Q: What is the target?

A: It is the bacterial UPF0102 protein A2017_06970, or possibly one domain of it.

Q: Here is its sequence: MRLPSRANKPLGFAGEQAAADFLQQQGYRVVATNFYARHGEIDIIAEDQNTRIFVEVKTRSREYFASSCVITYKKQQSIIKAALEYNYKTKWPRNKNTRFDVALVNPIGVSFAIRYIPNAFSVTTEAII

And here is the starting minibinder, of 78 residues: GVYLDMRVATKNSIRITVYDAETGEKLDVLQLYVNPSEPTEELADRLIEFLEDEGRTPKSREDVVRLLRERMEEIRRR

Folding the sequences together gives this model.
């Protein structure tokens, strides 16, 4: 029996690495990937001196590009809760920025494109964390 | 319509900036991760289809192909 070949990297794995590389090109330091918390997980955490960015990498299943752009309210709250835990554990100063971005990974034939969406969602006053 | 600018960003990716062809306004930035063995014209067709699906028809397919070919040649030289 032959194990399935993964010679072409899975789109999700390649997309996460590419999003991390993109952030580094923008001048951010990637400080964690695949952070797991009680109430959620965060794909990439990056920062500069003043801003910490929590990035969700969304890889589309094959057919619905437009509907795949939406991060549900429930998922947003899960990410926010995980970010709060990370910021608390790492003592991120309250006077510095926290931002939530999305990297959309879209297939282009056998290649793929990333559309990077800064400030894709935010903590509101109603979303006490 | 739109026009594109393309620059090699990494060993295997191209930064694509999308502009409104009438106003010159920047509409989007994409980072295209390429398979070097994929024929350039096929990649261009798929990229154009992707843009058209989002309502962003390029003014010139020939320009998209030319830009992409130049960038793919840069990538392949590495």
């Amino acid at each position: 029996m032959r194990l399935p070949s993964r010679a072409n990297k899975p789109l999700g794995f390649a997309g996460e690495q590419a999003a991390a590389d993109f952030l580094q090109q923008q001048g951010y330091r990637v400080v964690a990937t695949n952070f797991y918390a009680r109430h959620g997980e965060i794909d990439i955490i990056a920062e500069d001196q003043n801003t910490r960015i929590f990035v969700e990498v969304k890889t589309r299943s094959r057919e619905y590009f437009a509907s795949s752009c939406v991060i549900t309210y429930k998922k947003q709250q899960s990410i926010i809760k995980a970010a709060l835990e990370y910021n608390y554990k790492t003592k991120w100063p309250r006077n510095k920025n926290t931002r939530f971005d999305v990297a959309l990974v879209n297939p282009i034939g056998v290649s793929f494109a990333i559309r990077y969406i800064p400030n894709a969602f935010s903590v509101t006053t109603e979303a006490i964390i | 319509g739109v026009y594109l600018d393309m620059r090699v960003a990494t060993k295997n990716s191209i930064r694509i900036t999308v502009y409104d062809a009438e106003t010159g306004e920047k509409l989007d930035v994409l980072q295209l991760y390429v398979n070097p063995s994929e024929p350039t014209e096929e990649l261009a067709d798929r990229l154009i289809e992707f843009l058209e699906d989002e309502g962003r028809t390029p003014k010139s397919r020939e320009d998209v192909v030319r830009l992409l070919r130049e960038r793919m040649e840069e990538i392949r030289r590495r």

Where is the site?

A: The binder's third strand pairs with the target strand carrying Phe112, Ile114 and Arg115, beside a target helix bearing Ala18, Phe22 and Gln25. The binder's first helix covers target Asn106 and Ile108. Every structure here is predicted, and each verdict on binding is computed from those models, not measured.

Q: What does Glu38Gln/Glu54Asp do to the binder?

A: Predicted binding is about unchanged, so neither edit is kept. Loop residue Gln38 retains its contacts with target Val110 and Ser111, adding hydrogen bonds to the target backbone at Ile108 and Ser111. In the first helix, Asp54 preserves the salt bridge to target Arg115.

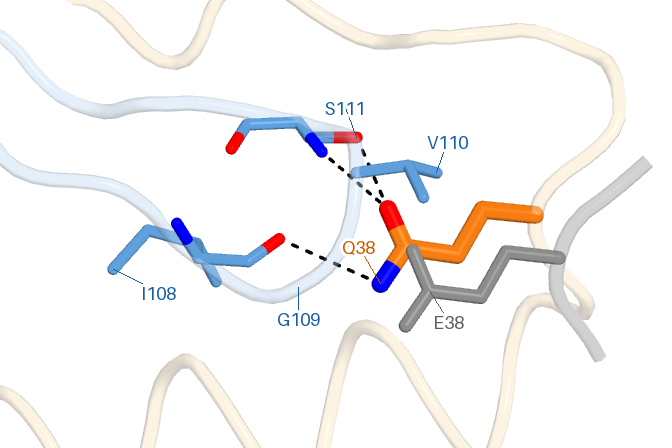
Glu38Gln, with the old side chain gray, the new one orange, and target Ile108, Gly109, Val110 and Ser111 blue. In every panel, a dashed line is a polar contact in that particular model; some don't hold up in repeat predictions, and the text doesn't count them.

Q: And Tyr33Trp, in the third strand?

A: The modelled interface deteriorates sharply. Tyr33 rests against target Ala18, Phe112 and Ile114 and pairs backbones with Phe112. The candidate has no reliable placement, so crowding by the larger ring is only an inference.

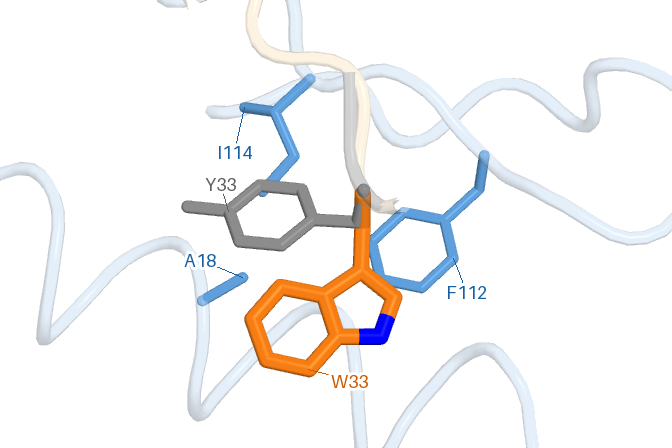
Tyr33Trp overlaid on the earlier pose, with target Ala18, Phe112 and Ile114.

Q: What about Tyr33Asp?

A: It is predicted to bind far more weakly, with no dependable pose. A short, charged side chain probably cannot replace a ring on this nonpolar patch.

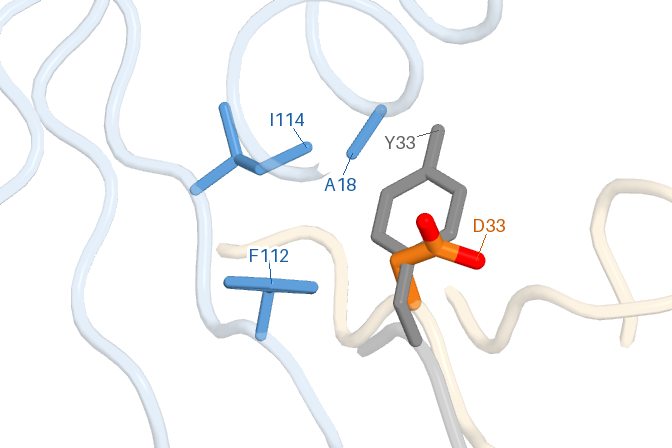
Tyr33Asp with target Ala18, Phe112 and Ile114.

Q: How does Leu30Gly/Leu43Tyr fare?

A: The modelled interface deteriorates greatly, leaving the placement uncertain. Binder Leu30 lies against target Arg115, while Leu43 grazes target Ile108 and Ser111. Glycine may loosen the strand, or tyrosine may crowd the helix.

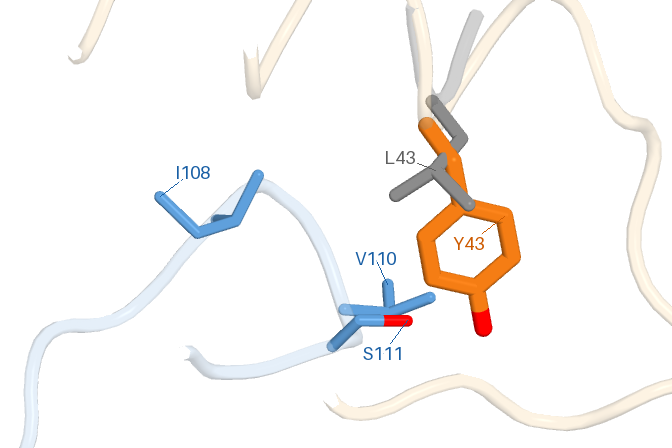
Leu43Tyr overlaid on the earlier pose, with target Ile108, Val110 and Ser111.

Q: What happens with Arg56Trp?

A: Much weaker binding is predicted. The edit removes a positive loop charge near target Arg115, which might seem helpful, but no trustworthy pose emerges. Perhaps the loop cannot accommodate a bulky ring.

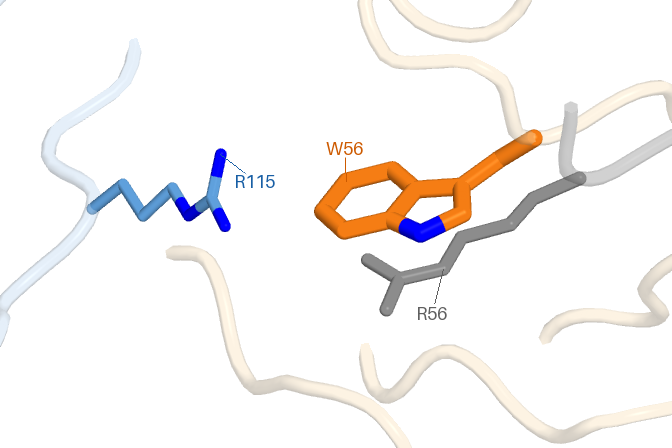
Arg56Trp with target Arg115.

Q: And Tyr33Ala/Glu54Asn?

A: This candidate is predicted to bind far more weakly and cannot be placed with confidence. It gives up both the ring on the nonpolar patch and a charge facing target Arg115; either loss could contribute.

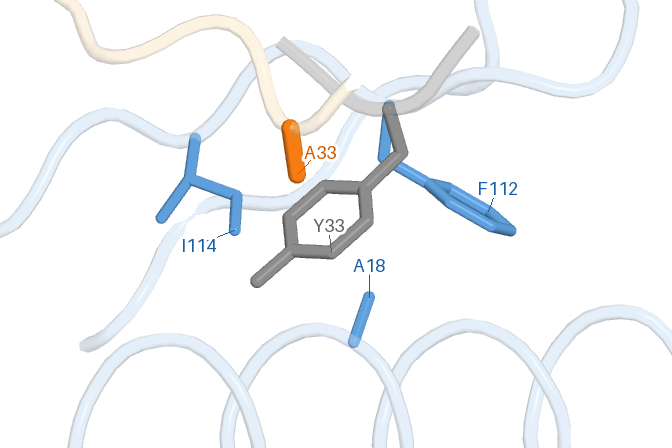
Tyr33Ala with target Ala18, Phe112 and Ile114.

Q: What about Thr10Ser/Asp53Gly?

A: The modelled interface improves, and this becomes the working design. In the first strand, Ser10 still meets target Gln25, while helix position 53 still only brushes target Phe65. Binder Gln31 gains a hydrogen bond to that same Gln25, which may help, though neither edit can be credited alone.

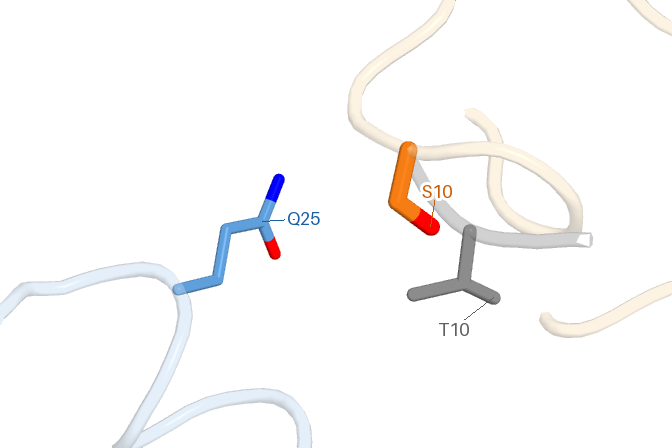
Thr10Ser with target Gln25.

Q: How does Phe50Tyr/Glu54Asp fare?

A: Predicted binding is much weaker. In the first helix, Tyr50 stays against target Asn106 and Ile108, adds a hydrogen bond to the former and reaches target Tyr64. Asp54 keeps its salt bridge. These contacts do not explain the loss.

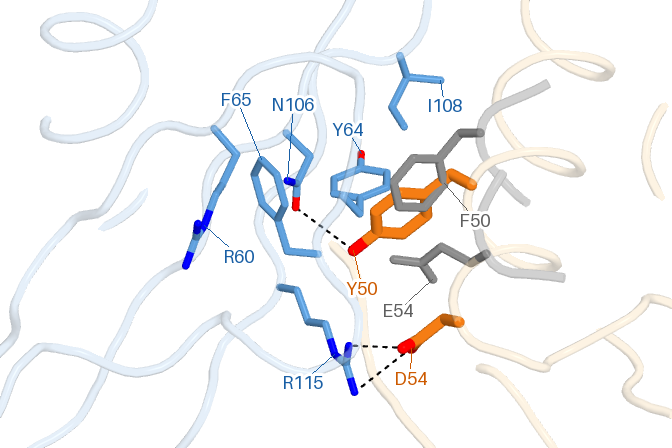
Phe50Tyr/Glu54Asp with target Tyr64, Asn106, Ile108 and Arg115.

Q: And Leu30Ile/Gly53Ala?

A: The modelled interface deteriorates severely. Binder residue 30 shifts from target Arg115 to Ala113, and residue 53 skims target Tyr64 instead of Phe65. Isoleucine's branching near the backbone may fit poorly, but its effect is not isolated.

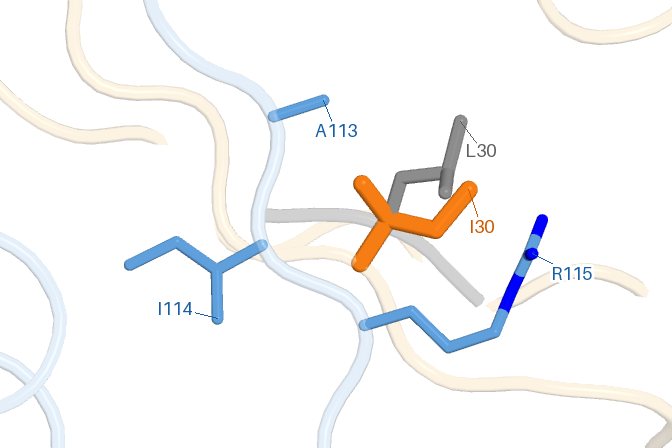
Leu30Ile with target Ala113, Ile114 and Arg115.

Q: What does Glu49Asp do?

A: The candidate is predicted to bind more weakly. Glu49 has no lasting target contact, whereas Asp49 meets target Tyr64. Aspartate's lower preference for helices may outweigh that gain.

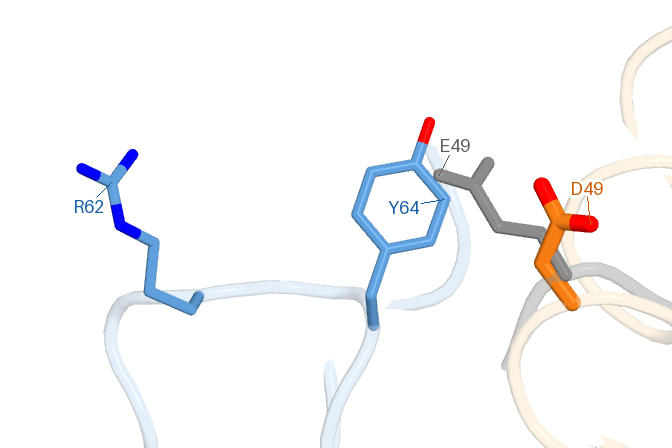
Glu49Asp with target Arg62 and Tyr64.

Q: And Arg46His, in the same helix?

A: The modelled interface holds about level, and the working design stands. Histidine covers target Ile108 and Gly109 as arginine does, suggesting that the long, charged side chain is dispensable.

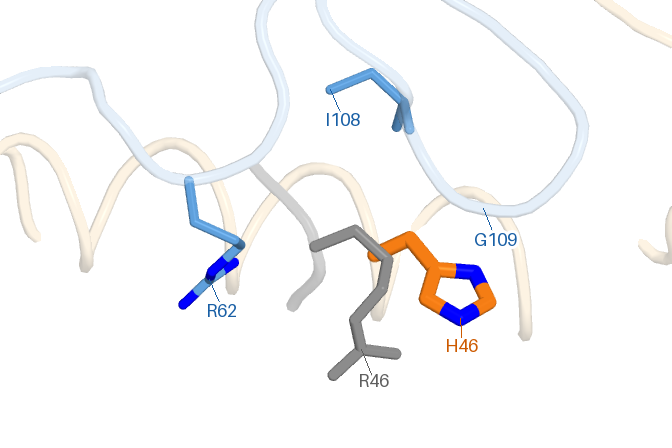
Arg46His with target Arg62, Ile108 and Gly109.

Q: What happens with Tyr33Arg/Glu54Ala?

A: Far weaker binding is expected. Arg33 keeps the backbone pairing, touches target Ala18 and forms a salt bridge with target Asp21, but leaves target Ile114. Binder Ala54 and Leu30 both lose contact with target Arg115. The new charge pair apparently cannot compensate.

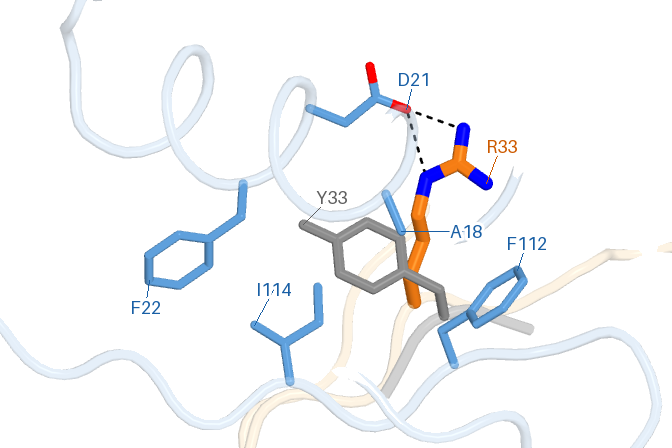
Tyr33Arg with target Ala18, Asp21, Phe112 and Ile114.

Q: How does Arg46Ser/Leu67Lys fare?

A: It is predicted to bind more tightly, and both edits carry forward. Ser46 keeps target Ile108 but releases Gly109. Position 67, in the binder's second helix, has no persistent target contact before or after, so the contacts leave the gain unexplained.

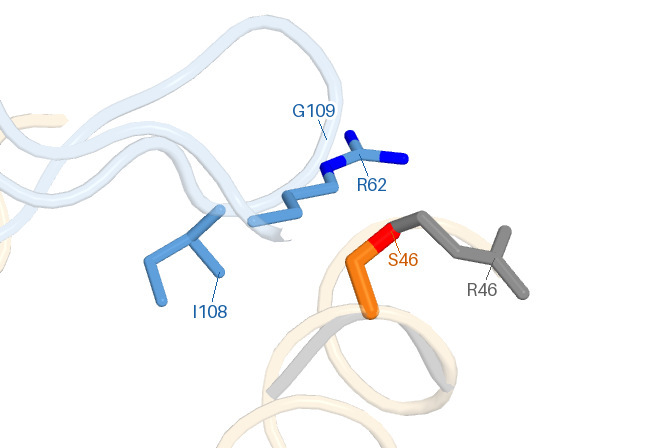
Arg46Ser with target Arg62, Ile108 and Gly109.

Q: What about Asp28Tyr/Gln31Ile, in the third strand?

A: Predicted binding hardly moves, and the edits are dropped. Tyr28 still lies against target Arg115, but the salt bridges from binder positions 28 and 54 vanish. Ile31 keeps its contact with target Phe22 and backbone pairing with target Ile114, losing the hydrogen bond to target Gln25. Nonpolar packing may offset the polar losses.

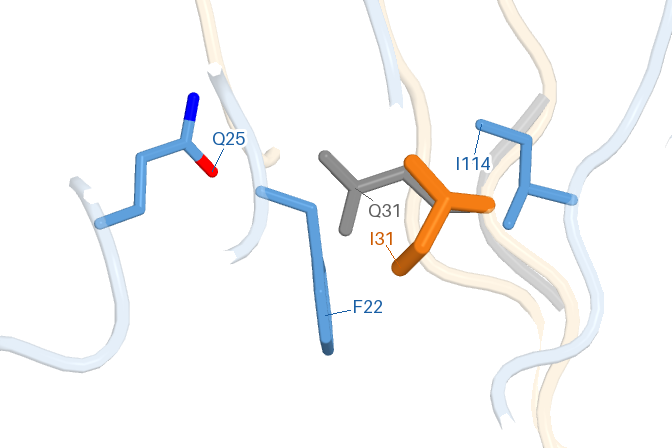
Gln31Ile with target Phe22, Gln25 and Ile114.

Q: How does Val34Ile/Phe50Ile fare?

A: The modelled interface deteriorates greatly. Loop position 34 still only grazes target Ser111. Ile50 keeps target Asn106 and Ile108 and adds Phe65, while binder Leu32 shifts from target Ile108 to Ala113. Losing the flat ring may disturb this packing, though either edit could be responsible.

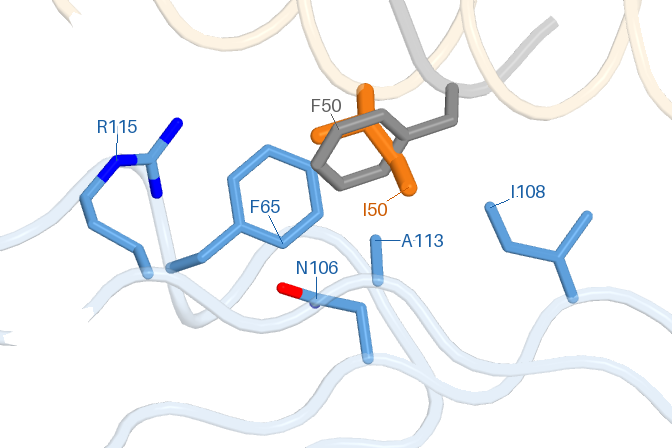
Phe50Ile with target Phe65, Asn106 and Ile108.

Q: And Asp28Tyr/Gln31Trp?

A: Here the modelled interface deteriorates. Both salt bridges to target Arg115 and the hydrogen bond to target Gln25 disappear. Trp31 still meets target Phe22, but binder Tyr33 trades target Ala18 and Phe112 for Phe22. Only position 31 differs from the Asp28Tyr/Gln31Ile candidate, so tryptophan's bulk plausibly displaces Tyr33.

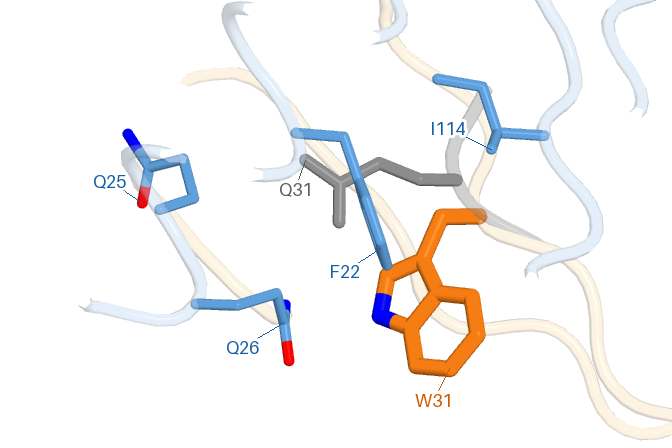
Gln31Trp with target Phe22, Gln25 and Ile114.

Q: What does Leu30Met/Glu54Lys do?

A: It is predicted to bind far more weakly. Both residues leave target Arg115, Met30 for target Tyr64 and Lys54 for target Phe65. Repulsion between lysine and arginine may contribute.

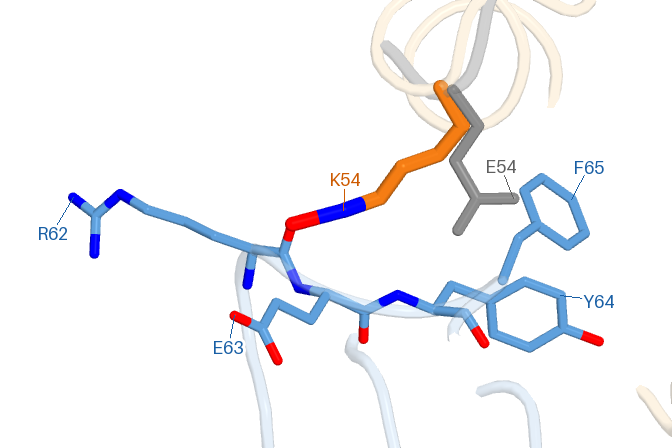
Glu54Lys, with the old binder overlaid on the new pose, beside target Tyr64 and Phe65.

Q: And Leu30Val/Glu54Asp?

A: Predicted binding weakens sharply. Asp54 keeps the salt bridge, while Val30 moves from target Arg115 to Ala113. Glu54Asp is tolerated alongside Glu38Gln, making valine the likelier cause.

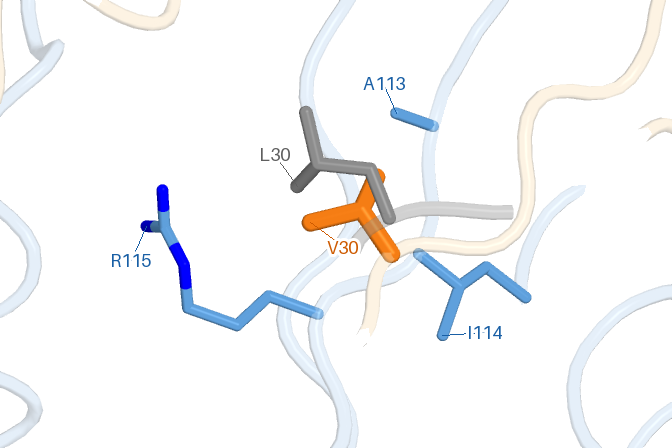
Leu30Val with target Ala113, Ile114 and Arg115.

Q: What about Val34Pro?

A: The modelled interface improves, and the edit is kept. Pro34, like valine, only brushes target Ser111, and binder Tyr33 loses its backbone hydrogen bond to that serine. The contacts do not explain the gain; proline may stiffen the loop.

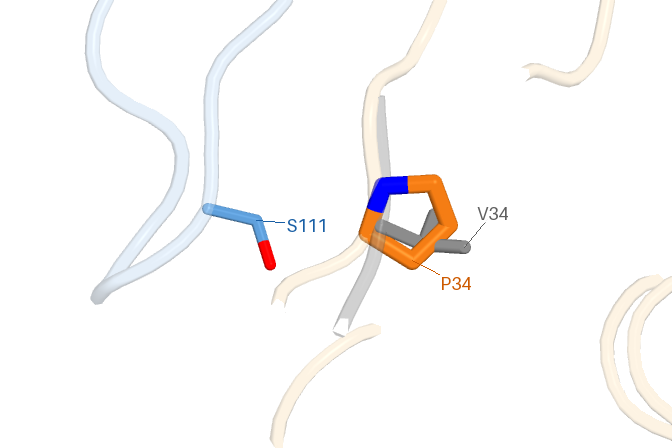
Val34Pro with target Ser111.

Q: Which design is best overall?

A: The one carrying Thr10Ser/Val34Pro/Arg46Ser/Asp53Gly/Leu67Lys has a confidently modelled interface and is predicted to bind far more tightly than the start. Its sequence is: GVYLDMRVASKNSIRITVYDAETGEKLDVLQLYPNPSEPTEELADSLIEFLEGEGRTPKSREDVVRKLRERMEEIRRR

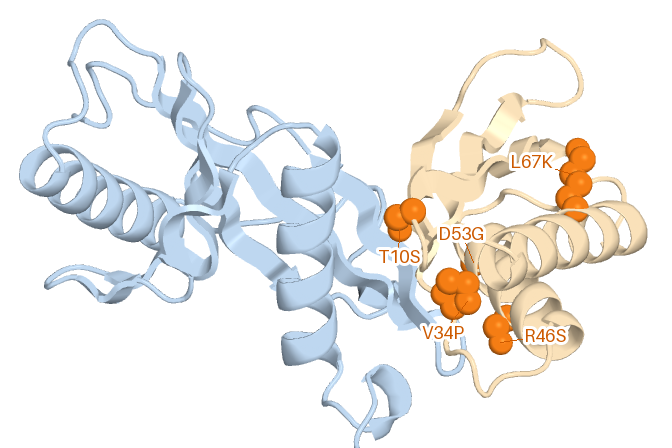
The final complex, with the target pale blue, the binder pale orange and changed side chains as orange spheres.

Q: What does this target want from a binder?

A: The predictions favor a strand paired with target Phe112 and Ile114, with binder Tyr33 on the nonpolar patch, Leu30 against target Arg115, and Leu32 and Phe50 over target Ile108. Binder Asp28 and Glu54 complement Arg115, although one candidate loses both salt bridges at little cost. The modelled gains come around this core, including proline at 34 and, in paired edits, small residues at 10, 46 and 53. The predictions disfavor replacing Tyr33, as well as placing tryptophan at 31 or 56 or aspartate at 49. Replacing Leu30 or Phe50 also fares badly in the models, though always alongside another edit.